The target is a DUF4124 domain-containing protein from Muribaculaceae.

Target sequence: MKTGKSHLLPLILGLLICLSCERSGYYNDDQRKRLDLLTATRWTEQSTDSHDPENPIECRQSWSFDKKGKASVTYKWTDKDGNTTYNETQYYDWTFTTENFAVIYLYSATHGDLFWLIEKLTADELRVKAAVMDPVLNPTIPQRRIVLQATMR

Starting nanobody, numbered sequentially along the chain: QVQLVESGGGLVQAGGSLRLSCAASERTSSFSAMGWFRQAPGKEREFVAAIYVRLDLPDYADSVKGRFTISRDNNKNTISLQMNSLKPEDTAVYYCAAIERSFSYFSEEKVAHWGQGTQVTVSS

All structures here were computed, and every gain or loss in binding is a model's prediction for that variant's interface, not a measurement.

The first step made two changes in CDR2 of the starting baseline, R54->Y and P58->G, and predicted affinity decreased sharply. R54 had hydrogen-bonded to the target's Y92 and to the backbone of its H111 and D113, while resting against L114. Tyrosine kept only the L114 contact. Position 58 was peripheral with either residue, though glycine may have loosened the loop. The loss could not be divided between the changes, and both were dropped.

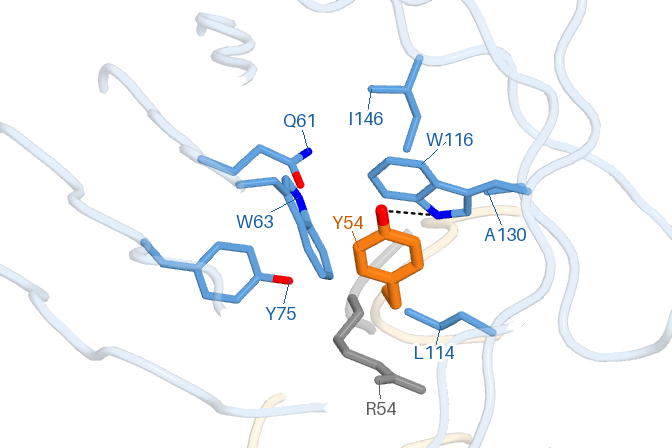
R54->Y near target Y75, L114, W116 and A130, with the old side chain in gray, the new one in orange and target residues in blue. Only one of the repeated predictions is pictured each time, with dashes for its possible hydrogen bonds; the text goes by what most predictions agree on, which may be fewer bonds.

S102->R, in CDR3, left predicted affinity about the same. Serine had only grazed the target loop at A109, T110 and G112, and the much longer arginine did no more, finding no partner for its charge. The baseline kept serine.

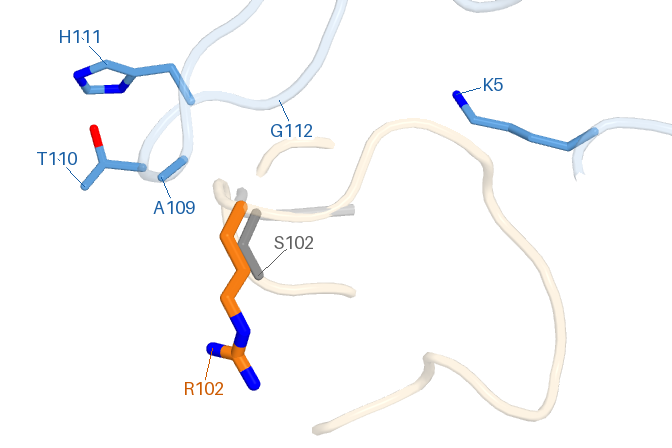
S102->R beside target A109, T110, H111 and G112.

With D56->E in CDR2, the nanobody was a poorer predicted binder. Both residues hydrogen-bonded to the target's R144 through their own backbone, but the extra methylene of glutamate brought its carboxylate close to the target's D49. Repulsion between the acids was the likely cost, and D56 stayed.

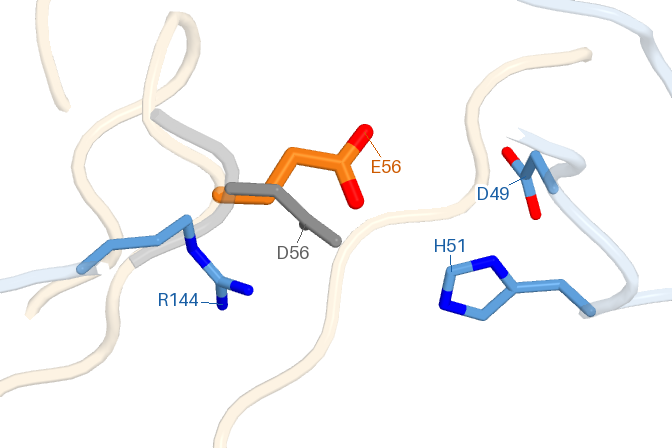
D56->E with target D49, H51 and R144.

The CDR1 change S30->G made no appreciable difference to predicted affinity. Neither residue held a steady contact with the target, so removing the side chain took nothing from the interface. The change was not adopted.

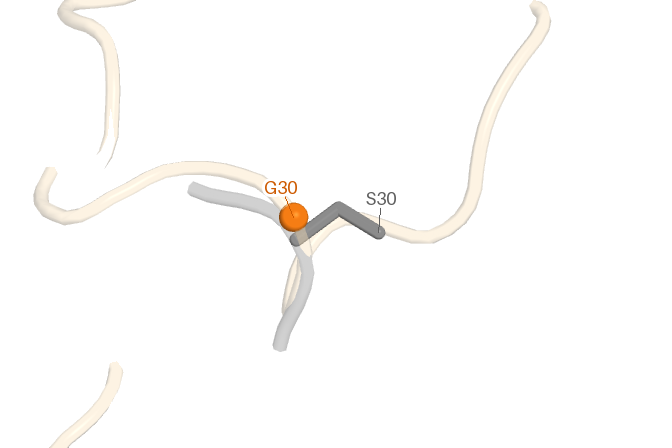
S30->G, with no target residue near enough to be drawn.

Next came R54->G on its own, and predicted affinity decreased. Glycine gave up the hydrogen bonds to target Y92, H111 and D113 as well as the packing on L114, leaving no stable contact. Arginine, which was retained, appeared to suit this site because its long stem could lie against a leucine while its guanidinium group donated hydrogen bonds to the surrounding oxygens.

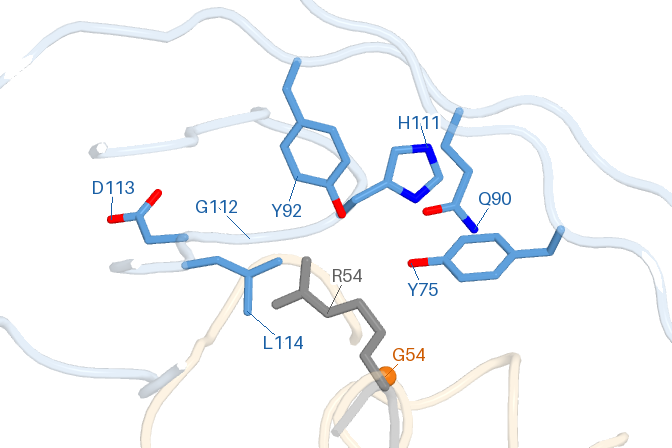
R54->G among target Y92, H111, G112, D113 and L114.

Combining D59->W in CDR2 with R101->K in CDR3 produced a far poorer predicted binder. In the baseline, D59 lay against the target's P142, while R101 formed a salt bridge with E88, a hydrogen bond to H111 and a backbone-to-backbone bond with G112. The variant could not be placed on the target with confidence, so it offered no new contacts to compare. The bulk of tryptophan or the shorter reach of lysine could have been responsible, and neither was kept.

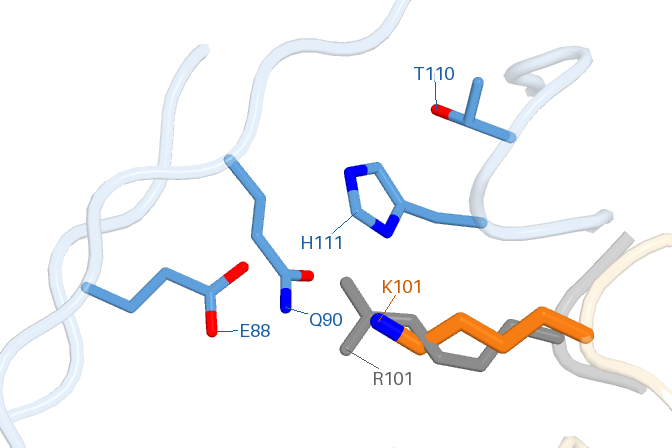
R101->K near target E88, Q90, T110 and H111.

For Y52->F in CDR2, predicted affinity decreased steeply. Y52 had packed against the target's V132, a role phenylalanine would seem able to fill, yet the variant had no reliable bound position. The contacts did not explain this, since the missing hydroxyl had made no hydrogen bond to the target. It may have helped support the nanobody's own loops, and tyrosine remained in place.

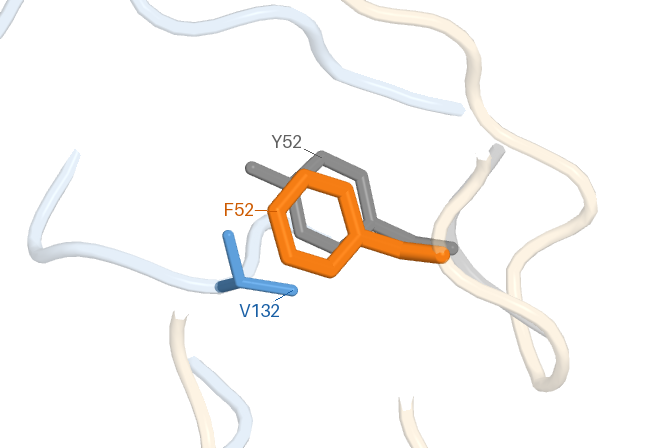
Y52->F next to target V132.

D56->N together with R101->Y gave a poorer predicted binder. N56 only brushed the target's R144, without the backbone hydrogen bond that D56 had made. Y101 settled against target T110, H111 and G112 but lost the E88 salt bridge and the hydrogen bonds to that loop. Aromatic packing may have been a weak substitute for those polar contacts, although the change at 56 could also have contributed. The baseline was unchanged.

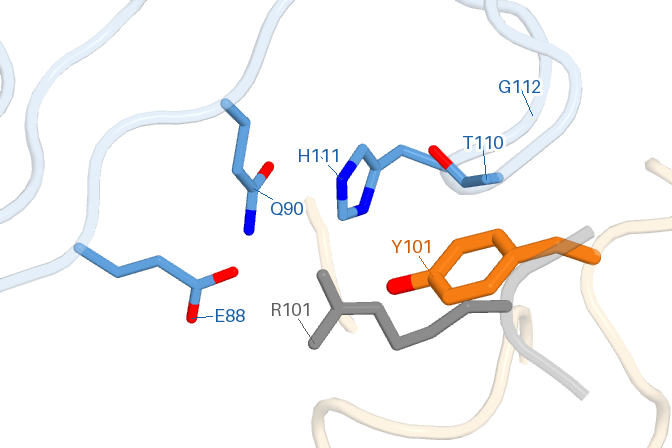
R101->Y with target E88, Q90, T110, H111 and G112.

When S102->R was paired with F103->Q in CDR3, predicted affinity increased. R102 now packed against the target's T110, and Q103 lightly touched G112, where F103 had made no steady contact. Because S102->R alone had been neutral, the gain seemed to need the change at 103, either by itself or together with the arginine. Replacing a bulky ring may have let CDR3 sit closer to the target loop. Both changes entered the baseline.

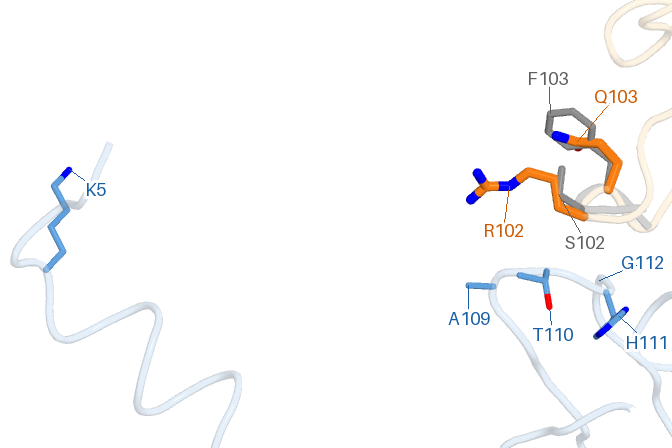
S102->R and F103->Q alongside target A109, T110, H111 and G112.

S29->F, in CDR1, made the nanobody a better predicted binder. Serine had no lasting contact with the target, whereas phenylalanine packed against Y75, W77 and Y86 on its strands. These aromatic side chains offered a natural surface for another ring, and covering them probably accounted for much of the gain.

The interface also adjusted elsewhere. The nanobody's R27 came to rest on target Y86, framework D73 met target H51, and framework N74 added a backbone hydrogen bond to target D49. Meanwhile, R54 lost its bond to the target's D113 backbone, and D56 its backbone bond to R144. F29 was carried forward with R102 and Q103.

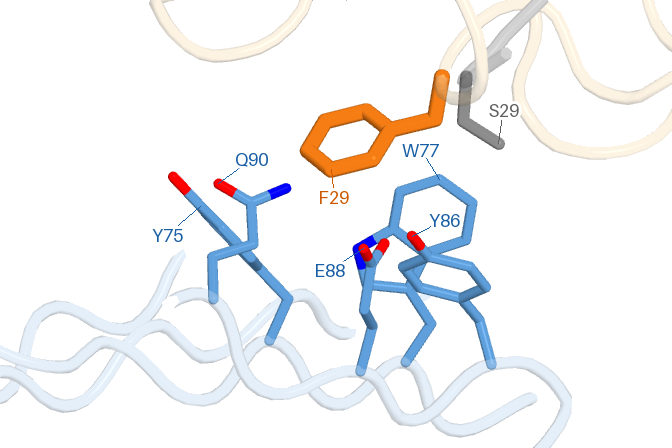
S29->F with target Y75, W77, Y86, E88 and Q90.

Against this baseline, Q103->L left predicted affinity essentially level. Leucine skimmed the target's G112 just as glutamine had. With a polar and a nonpolar residue doing equally well, the earlier gain probably owed more to removing phenylalanine than to any specific bond from glutamine. Q103 stayed.

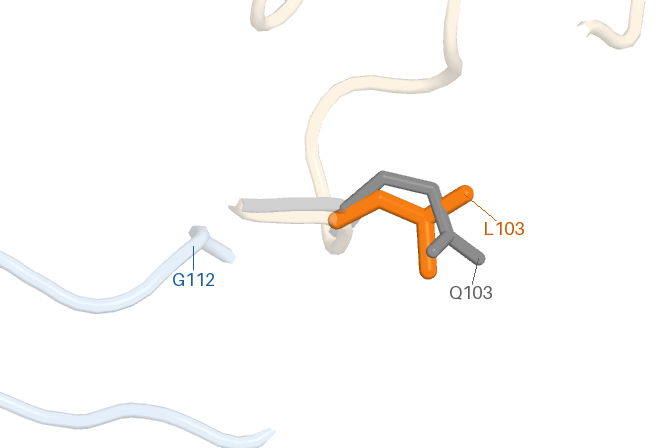
Q103->L beside target G112.

The following step combined D56->V in CDR2 with Y105->V in CDR3, and the result was a much poorer predicted binder. Position 56 remained in marginal contact with the target's R144. Y105 had spanned target M133 and I141, but the smaller valine reached only M133. R54 also shifted, losing its packing on target G112 and L114 and moving its hydrogen bond from the G112 backbone, its partner in this baseline, to that of H111. Reduced hydrophobic coverage was a plausible cause, but an effect of V56 on CDR2 could not be excluded. Both changes were discarded.

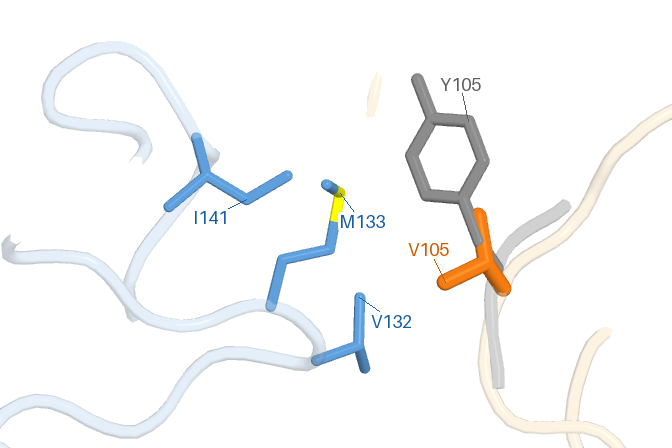
Y105->V near target V132, M133 and I141.

R101->S with S104->R, both in CDR3, decreased predicted affinity by a large margin. S101 hydrogen-bonded to the backbone of target T110 but gave up the E88 salt bridge, the packing on H111 and the backbone pairing with G112. R104 packed on target D113 and formed a salt bridge with it, replacing serine's hydrogen bond to that residue's backbone.

The nanobody's D56 and Y105 gained packing on target R144 and V132, respectively, while R54 lost its hold on G112 and L114. The new salt bridge evidently did not offset the losses, though neither change was tested alone. The baseline stood.

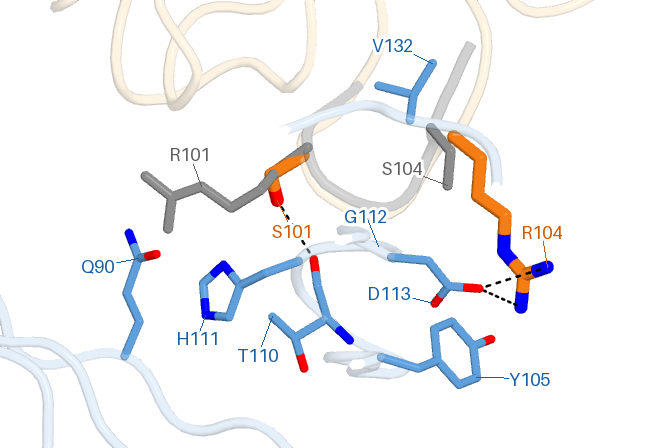
R101->S and S104->R around target Q90, T110, H111, G112 and D113.

After R102->T, the nanobody was neither a better nor a poorer predicted binder. Threonine packed against the target's T110 as arginine had, suggesting that this contact required neither length nor positive charge. R102 remained in the baseline.

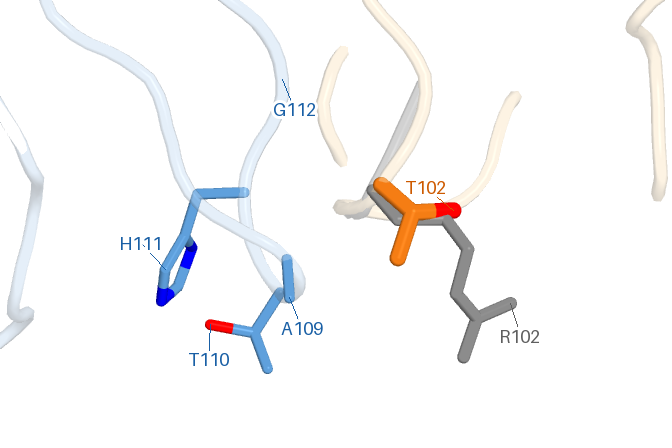
R102->T with target A109, T110, H111 and G112.

Predicted affinity decreased with L55->Q in CDR2. Leucine had nestled against target L114, A130 and A131 and hydrogen-bonded through its backbone to R144. Glutamine kept the L114 and A130 contacts but lost the others. Neighboring D56 picked up packing and a backbone bond with R144, while R54 slipped off target G112 and L114 and bonded to the H111 backbone. A polar amide was probably ill suited to this nonpolar patch, and L55 was kept.

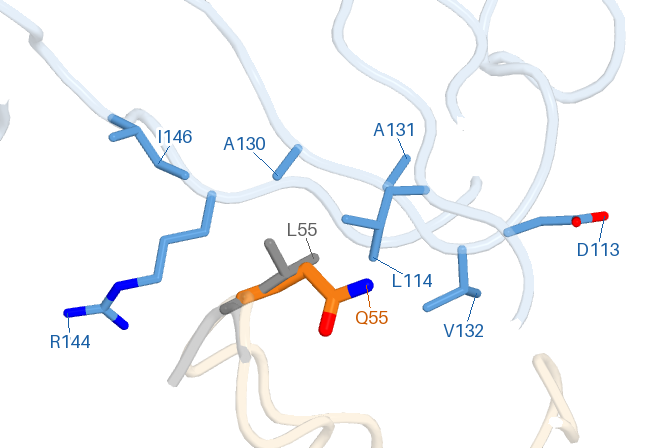
L55->Q among target L114, A130, A131, V132 and R144.

Together, R54->K and P58->V in CDR2 yielded a far poorer predicted binder. Lysine preserved the hydrogen bond to target Y92, but it bonded to the backbone of H111 instead of G112 and no longer packed on G112 or L114. V58, like proline, scarcely met the target's P142.

In the framework, N74 lost its backbone bond to target D49, and D73 left target H51, trading an acidic neighbor at D49 for another at D52. Lysine may have been an incomplete stand-in for arginine, or losing proline may have reshaped the loop. Neither change was retained.

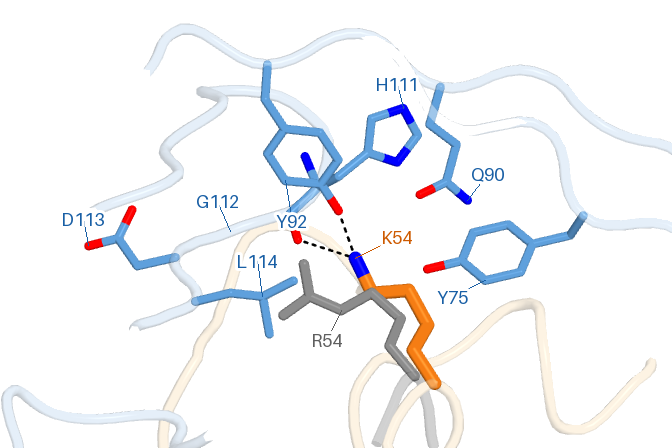
R54->K near target Y92, H111, G112, D113 and L114.

L57->S, also in CDR2, brought a large decrease in predicted affinity. Leucine had lain along the target's P142, Q143 and R144, all of which the short serine only grazed. R54 again moved from target G112 to the H111 backbone. New packing between L55 and target V132, and a backbone bond between R102 and target T110, did not compensate. The site appeared to need a sizable nonpolar side chain, and leucine stayed.

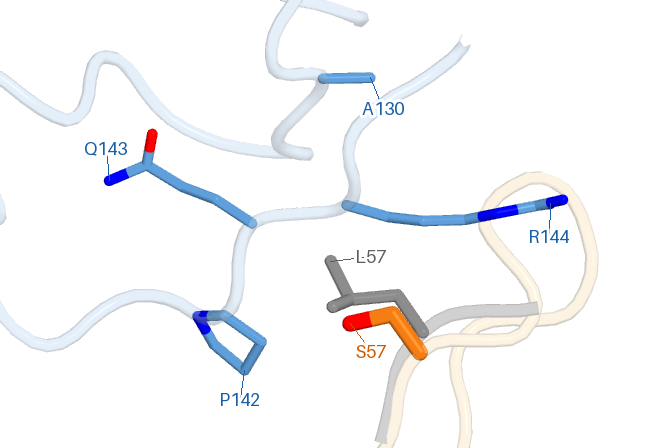
L57->S beside target A130, P142, Q143 and R144.

The best design overall carried S29->F, S102->R and F103->Q. It was a far better predicted binder than the starting nanobody, and its interface was modelled with confidence.

Final sequence: QVQLVESGGGLVQAGGSLRLSCAASERTFSFSAMGWFRQAPGKEREFVAAIYVRLDLPDYADSVKGRFTISRDNNKNTISLQMNSLKPEDTAVYYCAAIERRQSYFSEEKVAHWGQGTQVTVSS

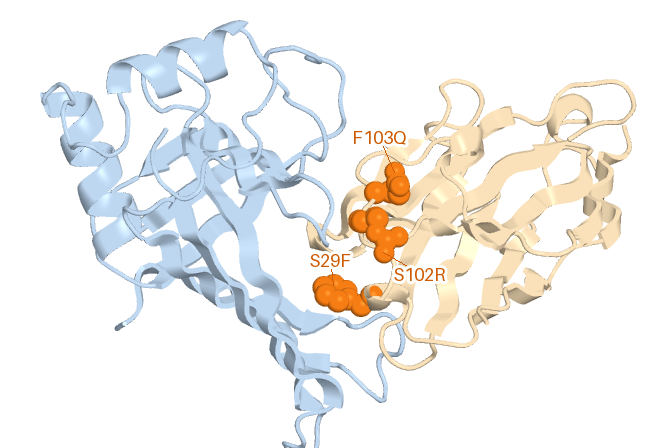
The whole final complex, with the target in pale blue, the nanobody in pale orange and the side chains that differ from the start as orange spheres.

Against this target, the predictions favored a binder that covered its hydrophobic patches while hydrogen-bonding to the loop from H111 to D113. In CDR1, that meant an aromatic ring at 29 against the target's Y75, W77 and Y86. In CDR2, it meant tyrosine at 52 beside target V132, arginine at 54 linking Y92, G112 and L114, leucine at 55 on L114, A130 and A131, and leucine at 57 along P142 to R144. Single changes supported each of these choices.

In CDR3, the predictions favored R101 paired with target E88, S104 bonded to the D113 backbone, and Y105 across M133 and I141. That evidence, like the case for keeping the nanobody's P58 and D59, came only from paired changes. Framework N74 and N75 added hydrogen bonds to target D49 and the N55 backbone but were never varied. There was more freedom at nanobody position 30, at 102, where arginine and threonine were equivalent, and at 103, where glutamine and leucine both served.

The predictions argued against polar replacements for the CDR2 leucines, a longer acid at 56 near the target's D49, a return to phenylalanine at 103, and removing either the hydroxyl of Y52 or the side chain of R54.